# Design review: a nanobody against a Thomasclavelia MarR-family regulator

Target sequence: MTDFINKISILIVRILIIGGKMANSLYYLLFKTAHTQRKKNIPFLKELNLAPGQPKVLRYLYEQKRECLQKDITKGCDIEPATVSIMLNKLESNGFIKRNYSEENKRNVYIQLTELGKITFLKWQAYLDEREDITLRDFSKEERKQFINYLERLYDALLKEE

Starting nanobody sequence: QVQLQESGGGLVQPGGSLRLSCAASGFTFSGHYMNWVRQAPEKGLEWVSAISHNSEYIYYKDSVKGRFTVSRDNAKNTLYLQMNSLKPEDAAQYYCAKFNVRRLGGFDYRGQGTQVTVSS

Predicted starting complex, target first:
């Protein structure tokens, strides 16, 4: 009991510190920025009949320019296989993808964007790009390019850590 | 009030070229993706091409890729479609369009269109 109360007290202190000076650390700035962006995007995802994470699958399929196996999507999107299966069922139910069976190997099920799926992905891209210009209007083209470069370097550094 | 007016259609032989234009007004043209869509007789609307607000991203339907080129001039509020190597299956009424962000598969606004006819 005492240990549990002490753990809760430490957590409360950490929450209060996050609301102060330490809320501007790199960790908390990345968290708050991503969280705020996600919250602002949720209503538009609902308008498109998309759940969080599903646009990543649509983008992957669009960029491959070919039919994909489910395992390709799992690896390419870095999503758990069971979660990909659920996402694909929902995407198919909404008419965004279709499943095709190979004539040579009927065990292979290929995933392909429909025209509706392609247009839906493009609407999502248009939303993101149009909002980005508004959000970053005070950033120069060079500042935007450098910001992306810094984020890429940070991502690469994180991937190299054990 | 959003207004879009297409022009530049006509009759061409297979393999010929046409350049379509779309004059836009009533909205901030430079802030939006623009699309070309087409409709053949007794068929639904078919998406053809999209271009981002700043021309950084350009998309084509597979059957027109390499033959059609979309572009825009934000200073003139004008969208263009250069159509080369035209085929009979490209014959349609062509429209420029703005995405309907509140409806699946829809486009909010389109003009009256311009007819492209390809006859052998």
């Amino acid at each position: 009991m005492t240990d549990f109360i002490n753990k809760i007290s430490i957590l409360i202190v950490r929450i209060l510190i996050i609301g102060g000076k330490m809320a501007n650390s790199l960790y908390y700035l990345l968290f708050k920025t991503a969280h705020t962006q996600r919250k602002k995007n949720i209503p538009f995802l609902k308008e498109l009949n998309l759940a969080p994470g599903q646009p990543k699958v649509l983008r992957y399929l669009y960029e491959q320019k070919r039919e994909c196996l489910q395992k390709d999507i799992t690896k390419g999107c870095d999503i758990e296989p069971a979660t990909v299966s659920i996402m694909l069922n929902k995407l198919e139910s909404n008419g965004f993808i279709k499943r095709n069976y190979s004539e040579e190997n009927k065990r292979n099920v290929y995933i392909q964007l429909t025209e509706l799926g392609k247009i839906t992905f493009l609407k999502w891209q248009a939303y993101l790009d149009e909002r980005e210009d508004i959000t970053l209007r005070d950033f120069s083209k060079e500042e935007r390019k450098q910001f992306i470069n810094y984020l890429e370097r940070l991502y690469d550094a994180l991937l190299k850590e054990e | 009030q959003v207004q879009l007016q297409e022009s530049g259609g006509g009759l061409v032989q297979p393999g010929g070229s046409l350049r379509l234009s779309c004059a836009a007004s009533g909205f901030t043209f430079s802030g939006h993706y623009m699309n070309w869509v087409r409709q053949a007789p007794e068929k639904g609307l078919e998406w053809v091409s999209a271009i981002s607000h700043n021309s950084e991203y350009i998309y084509y339907k597979d059957s027109v890729k390499g033959r059609f080129t979309v572009s825009r001039d934000n200073a003139k509020n004008t969208l263009y479609l250069q159509m080369n190597s035209l085929k009979p299956e490209d014959a349609a009424q062509y429209y420029c369009a703005k995405f309907n962000v509140r409806r699946l598969g829809g486009f909010d606004y389109r003009g009256q269109g311009t007819q492209v006819t390809v006859s052998s």

The target is a MarR-family transcriptional regulator from Thomasclavelia, and the site is almost entirely helical. Target Ile119, Leu122 and Ala126 form a nonpolar strip beside Lys123, with Glu115 at one end and the acidic Asp129, Glu130 and Asp133 at the other. Target Phe44, Glu47, Leu48, Asn49 and Tyr62 join the site from earlier in the chain.

All structures and effects described here come from computation, with no experimental measurement. Numbering is sequential along each chain and follows no antibody scheme. Every swap is in the binder, and each mutant is built on and compared with the best design so far.

## 1. Gly31Ser + His53Ala

Binder Gly31, in CDR1, only grazes target Glu130. His53, in CDR2, lies against target Asp129 and Asp133 and hydrogen-bonds to the latter. Here the pair of swaps keeps predicted binding about steady, and the starting design stays in place.

Ser31 brushes target Glu130 and Asp133, while Ala53 has no lasting contact. The histidine's contacts may be worth little, or the serine may offset their loss; this mutant cannot separate the two.

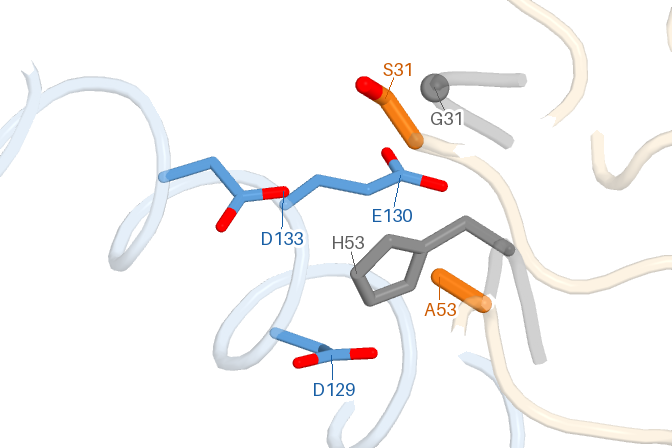
Gly31Ser and His53Ala near target Asp129, Glu130 and Asp133, with old side chains in gray, new ones in orange and target residues in blue. The close-ups each come from a single predicted structure, whose polar contacts are dashed; the text counts only contacts that most of the models share.

## 2. Phe99Glu + Arg102His

Both positions are in CDR3. Phe99 rests on target Leu122, Lys123 and Ala126, and Arg102 just reaches target Glu47. This mutant is predicted to bind far less avidly than the best design so far.

It cannot be placed reliably on the target, so there are no new contacts to read. Burying a carboxylate against the nonpolar strip is a plausible cause, although Arg102His may also contribute.

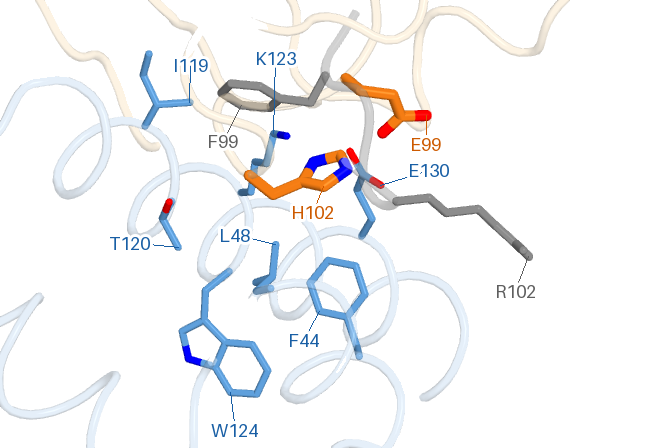
Phe99Glu and Arg102His laid onto the earlier design's pose, with target residues including Phe44, Leu48, Ile119 and Lys123.

## 3. Arg103Lys

Arg103, in CDR3, shares a backbone hydrogen bond with target Lys123. In predicted binding, the Arg103Lys mutant is improved, and it becomes the best design so far.

Lys103 keeps both the bond and the positive charge, and binder Phe107 now settles against target Ile119. The slimmer lysine may let the loop sit in a way that brings this ring onto the nonpolar strip.

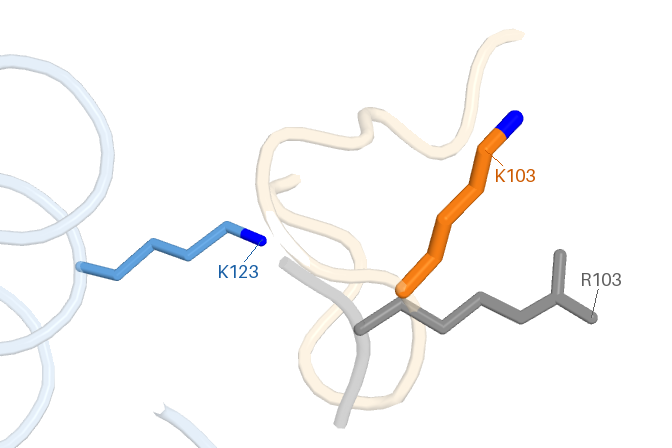
Arg103Lys beside target Lys123.

## 4. Phe99Gln + Leu104Trp

In CDR3, Phe99 covers target Leu122, Lys123 and Ala126, while Leu104 leans on target Leu48 and Asn49. Computed affinity following these swaps turns out much lower.

No dependable binding pose emerges. Glutamine puts a polar amide where a nonpolar ring was, and tryptophan may be too bulky for the leucine's place. Either or both could be responsible.

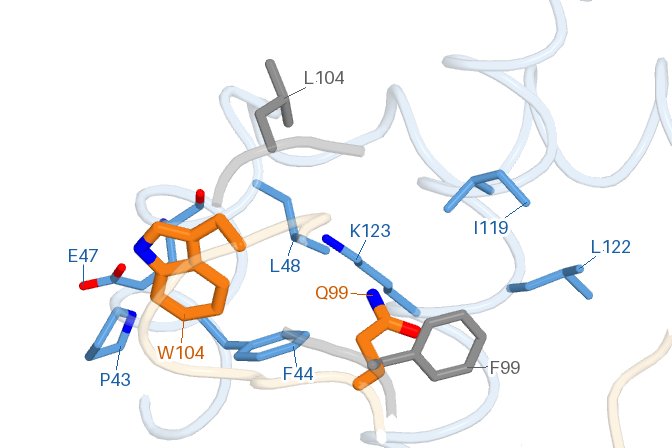
Phe99Gln and Leu104Trp laid onto the earlier design's pose, with target residues including Phe44, Leu48, Leu122 and Lys123.

## 5. His32Val

His32, in CDR1, makes only glancing contact with target Glu130. Here His32Val leaves modelled binding about where it was, and the swap is not kept.

Val32 sits more closely against Glu130. A small hydrocarbon has little to offer a carboxylate, which may be why the closer contact brings no clear gain.

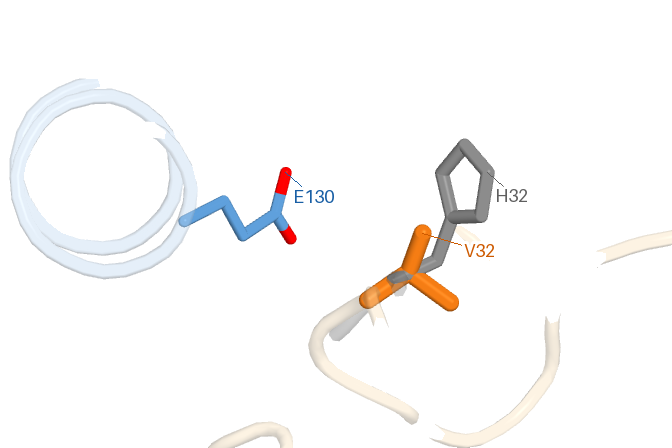
His32Val next to target Glu130.

## 6. Tyr33Val

Tyr33, in CDR1, lies on target Ala126 and Asp129, hydrogen-bonds to Asp129 and shares a backbone hydrogen bond with target Glu130. The Tyr33Val mutant is expected to bind far less avidly than the best design so far.

Its position on the target becomes uncertain. Valine is probably too short to cover the same surface, and its side chain cannot donate a hydrogen bond.

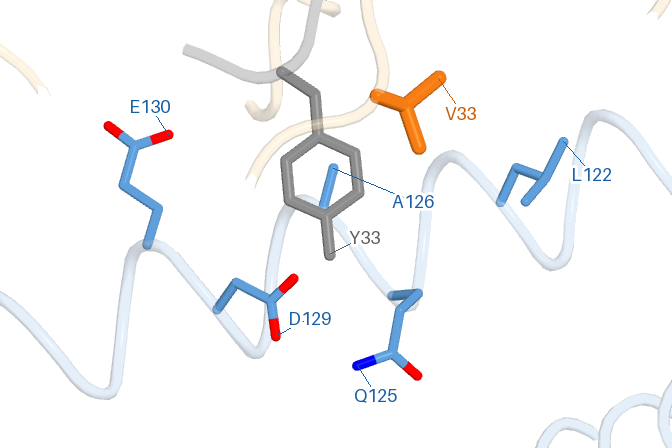
Tyr33Val with target Leu122, Gln125, Ala126, Asp129 and Glu130.

## 7. Gly106Lys

Gly106, in CDR3, hydrogen-bonds through its backbone to target Lys123. Binding-wise, the Gly106Lys mutant is predicted to be impaired.

The backbone bond survives, but binder Phe107 loses its contact with target Ile119. Glycine may allow a loop shape that holds the neighbouring ring in place, and an added positive charge near Lys123 could also be unfavorable.

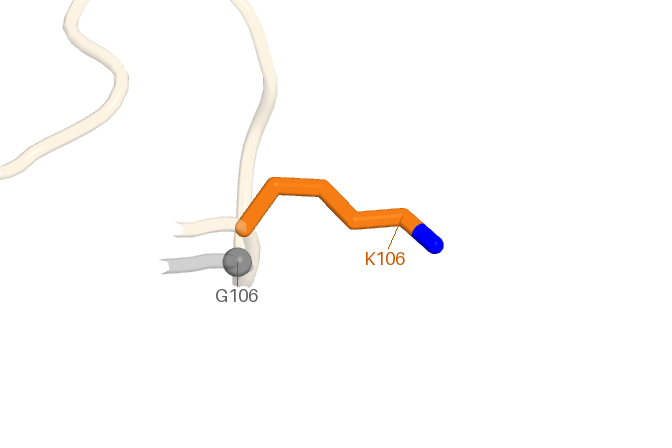
Gly106Lys with the old binder laid onto the new pose and no target residue close enough to draw.

## 8. Tyr33Ser

This swap puts a small alcohol in place of the CDR1 tyrosine that covers target Ala126 and bonds to target Asp129 and Glu130. Predicted affinity following Tyr33Ser turns out far lower.

The modelled complex is too uncertain to show contacts. Serine keeps a hydroxyl but holds it close to the backbone, probably out of reach of Asp129, and it has no ring to lay on the helix.

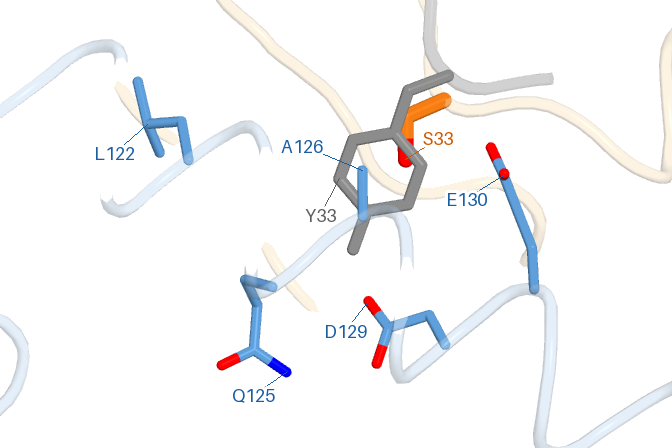
Tyr33Ser opposite target Ala126, Asp129 and Glu130, with Leu122 and Gln125 also drawn.

## 9. Tyr33Phe

Phenylalanine keeps the ring that Tyr33 sets against target Ala126 and Asp129, and omits only the hydroxyl. Here Tyr33Phe sharply lowers predicted binding.

Even with the ring present, no reliable pose is found. This suggests that the hydroxyl's hydrogen bond to Asp129 is an important part of what the tyrosine provides.

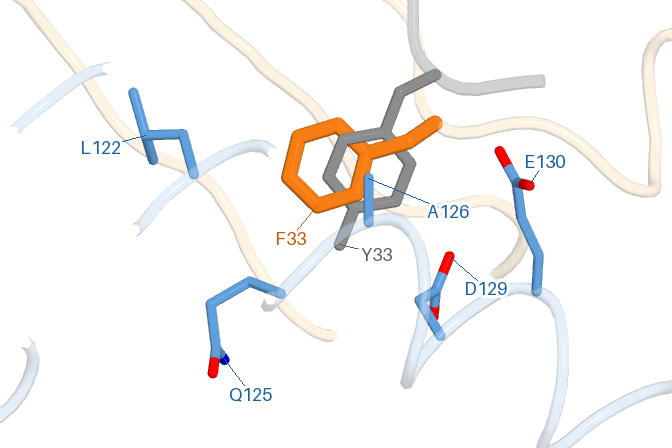
Tyr33Phe among target Leu122, Gln125, Ala126, Asp129 and Glu130.

## 10. Tyr57Phe

Tyr57, in CDR2, rests against target Asp129. The Tyr57Phe mutant is expected to bind about as well as the best design so far, and it is not carried forward.

Phe57 only skims Asp129. Unlike binder Tyr33, Tyr57 has no hydrogen bond to the target to lose, which may explain why the same chemical change costs so little here.

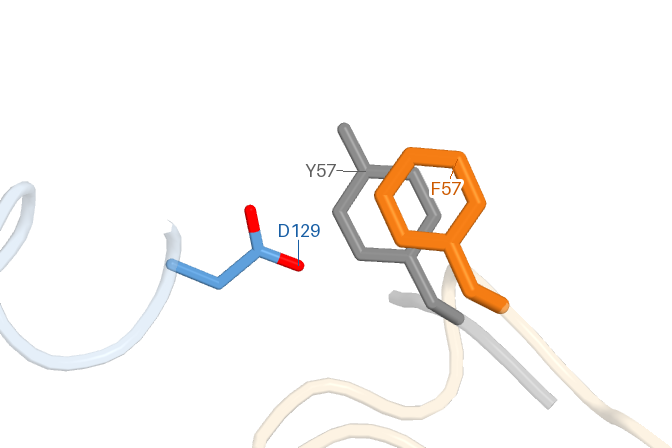
Tyr57Phe beside target Asp129.

## 11. His53Gly

His53, in CDR2, touches target Asp129 and Asp133 and hydrogen-bonds to Asp133. In modelled binding, the His53Gly mutant is impaired.

Gly53 makes no stable contact with the target, although binder His32 now lies against target Glu130. The lost contacts may not be the whole cause, since alanine also loses them in mutant 1 without a clear penalty. Glycine may additionally loosen CDR2, or Gly31Ser may compensate in that earlier mutant.

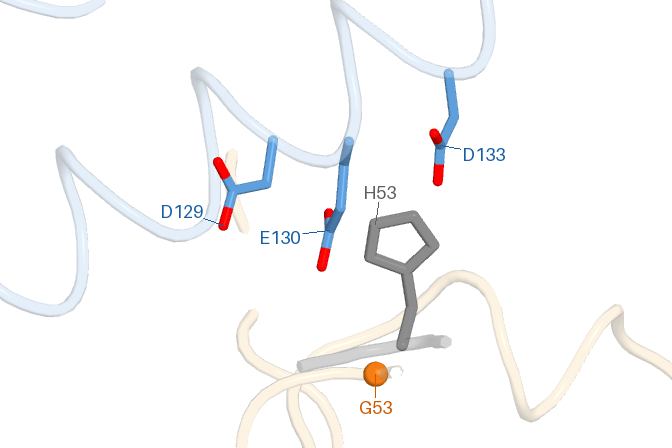
His53Gly with target Asp129, Glu130 and Asp133.

## 12. Gly31Tyr

Gly31, in CDR1, has only marginal contact with target Glu130. Computed affinity following Gly31Tyr turns out lower.

Tyr31 still only grazes Glu130, and binder Tyr33 gains a contact with target Gln125. These contacts do not explain the drop. One possibility is that the loop accommodates a large ring less easily than glycine or serine.

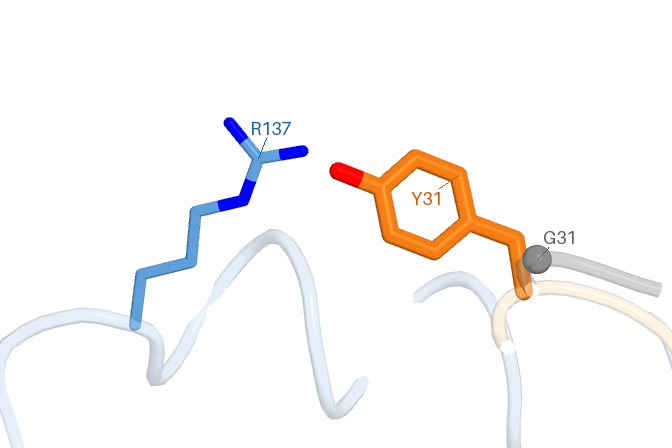
Gly31Tyr near target Arg137.

## 13. Phe99Tyr

This swap adds a hydroxyl to the CDR3 ring that sits on target Leu122, Lys123 and Ala126. Here Phe99Tyr greatly lowers predicted binding.

The mutant has no well-defined placement on the target. The ring probably occupies a snug, nonpolar space with neither room nor a partner for a hydroxyl.

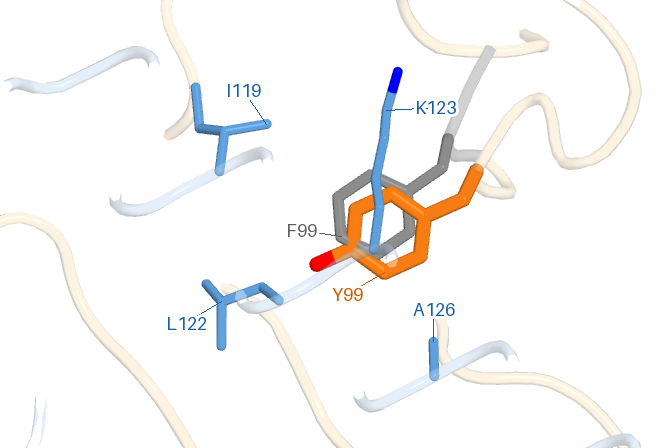
Phe99Tyr with target Ile119, Leu122, Lys123 and Ala126.

## 14. Phe99Leu

Leucine offers a smaller, still nonpolar side chain where Phe99 meets target Leu122, Lys123 and Ala126. The Phe99Leu mutant is predicted to bind much less avidly than the best design so far.

Again no trustworthy pose results, so hydrophobic character alone appears insufficient. Taken with Phe99Tyr, this points to a need for the size and flat shape of an unsubstituted phenyl ring.

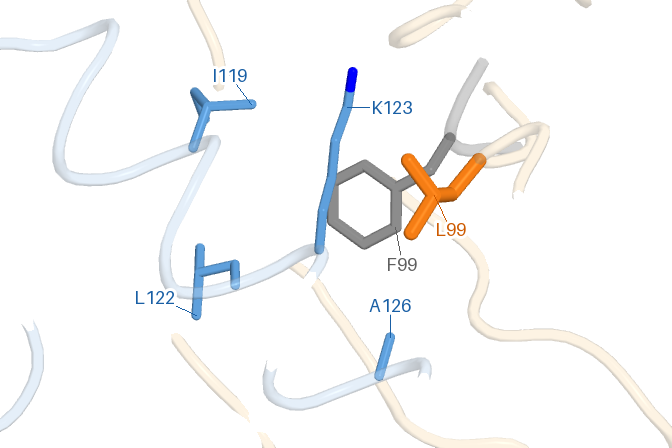
Phe99Leu laid onto the earlier design's pose, with target Ile119, Leu122, Lys123 and Ala126.

## 15. Tyr33Ile

A branched hydrocarbon replaces Tyr33, which touches target Ala126 and bonds to target Asp129 and Glu130. Binding-wise, the Tyr33Ile mutant is predicted to be severely impaired.

Its bound position cannot be established. Isoleucine offers more nonpolar bulk than valine but no hydrogen-bond donor. Together, the swaps at this position suggest that it needs a hydroxyl held out at the end of a ring.

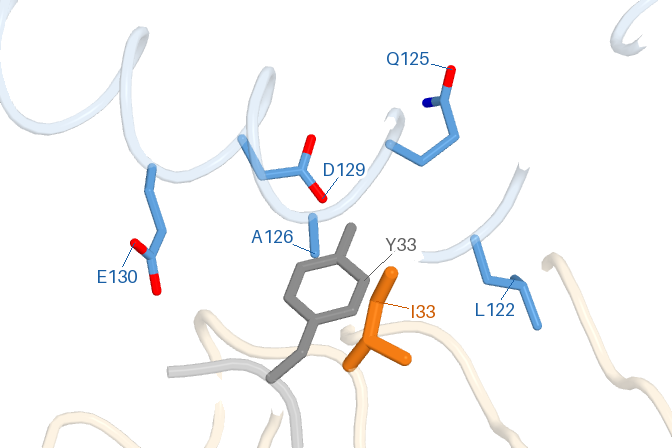
Tyr33Ile alongside target Leu122, Gln125, Ala126, Asp129 and Glu130.

## 16. Asn100Asp

Asn100, in CDR3, shares a backbone hydrogen bond with target Lys123. Predicted affinity following Asn100Asp turns out higher, and the swap joins Arg103Lys in the best design so far.

Asp100 makes the same bond, so the contacts alone do not account for the gain. Aspartate is nearly the same shape as asparagine, and its negative charge may complement target Lys123 or steady a loop that carries binder Arg102 and Lys103.

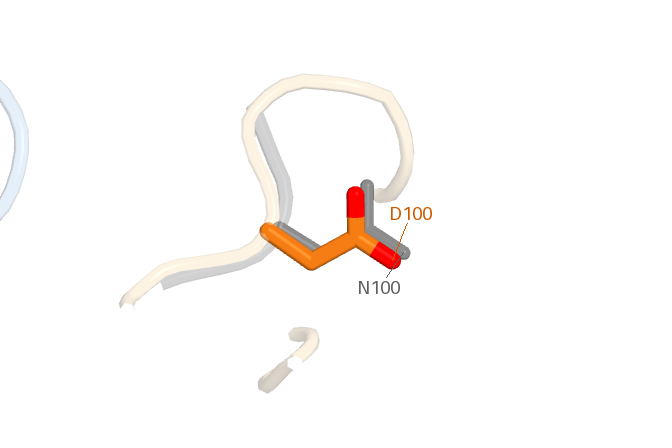
Asn100Asp, with no target residue close enough to draw.

## 17. His32Asp

His32, in CDR1, lightly touches target Glu130. Here His32Asp lowers computed binding by a large margin.

Asp32 has no persistent contact with the target. Since neutral valine is tolerated at this position, the likely cause is repulsion between the new carboxylate and the acidic patch around Glu130, more than the loss of histidine.

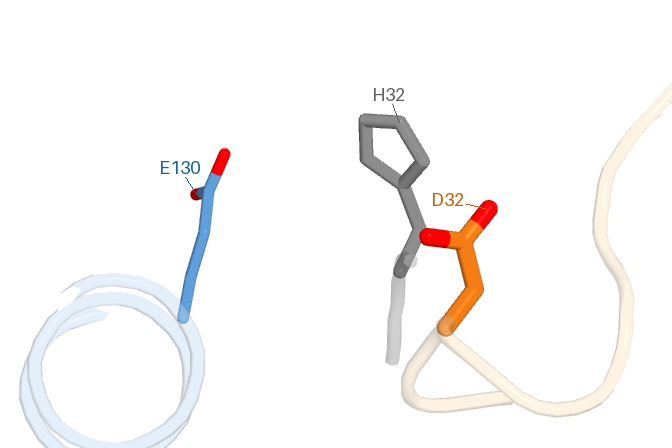
His32Asp near target Glu130.

## 18. His32Lys + Tyr57Asn

His32, in CDR1, brushes target Glu130, and Tyr57, in CDR2, leans on target Asp129. This mutant is expected to bind more avidly than the best design so far, and both swaps are kept.

Lys32 forms a salt bridge with Glu130, and Asn57 hydrogen-bonds to Asp129. Each gives an acidic residue a complementary partner, which plausibly explains the gain. The salt bridge fits the charge preference suggested by His32Asp, but neither swap is tested alone, so the credit cannot be divided.

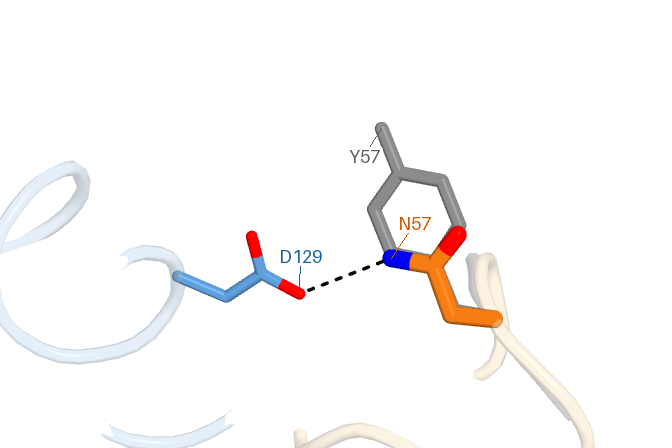
Tyr57Asn beside target Asp129.

## The best design overall

The best design is mutant 18, which differs from the start by His32Lys + Tyr57Asn + Asn100Asp + Arg103Lys. It is predicted to bind far better than the starting nanobody, and confidence in its modelled interface is moderate.

Final sequence: QVQLQESGGGLVQPGGSLRLSCAASGFTFSGKYMNWVRQAPEKGLEWVSAISHNSENIYYKDSVKGRFTVSRDNAKNTLYLQMNSLKPEDAAQYYCAKFDVRKLGGFDYRGQGTQVTVSS

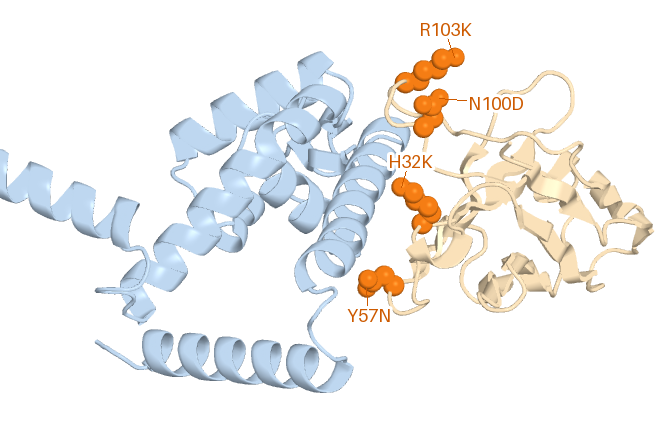
The whole final complex, with the target in pale blue, the binder in pale orange and the side chains that differ from the start as orange spheres.

## What this target wants from a binder

The predictions favor two aromatic anchors on the binder: phenylalanine at 99, against target Leu122, Lys123 and Ala126, and tyrosine at 33, lying on target Ala126 and hydrogen-bonding to Asp129. Every replacement tried at either position is heavily penalized, even the addition or removal of a hydroxyl.

At the target's acidic patch, they favor positive charge and hydrogen-bond donors. Binder Lys32 pairs with target Glu130 and binder Asn57 with target Asp129, a benefit seen only in combination, while binder His53 bonds to target Asp133.

Around target Lys123, the favored CDR3 has Asp100, Lys103 and Gly106, all engaged in backbone hydrogen bonds, with binder Phe107 resting on target Ile119. The modelled interface also places binder Trp47 on target Ile119 and Leu122, binder Tyr59 on target Tyr62 and Leu122, binder Val101 on target Phe44, and binder Leu104 on target Leu48 and Asn49. These nonpolar and aromatic side chains are never swapped alone, so their individual worth is unknown.

Beyond leaving the anchors intact, the predictions favor avoiding an acid at binder position 32, a bulky ring at 31, glycine at 53 and lysine at 106.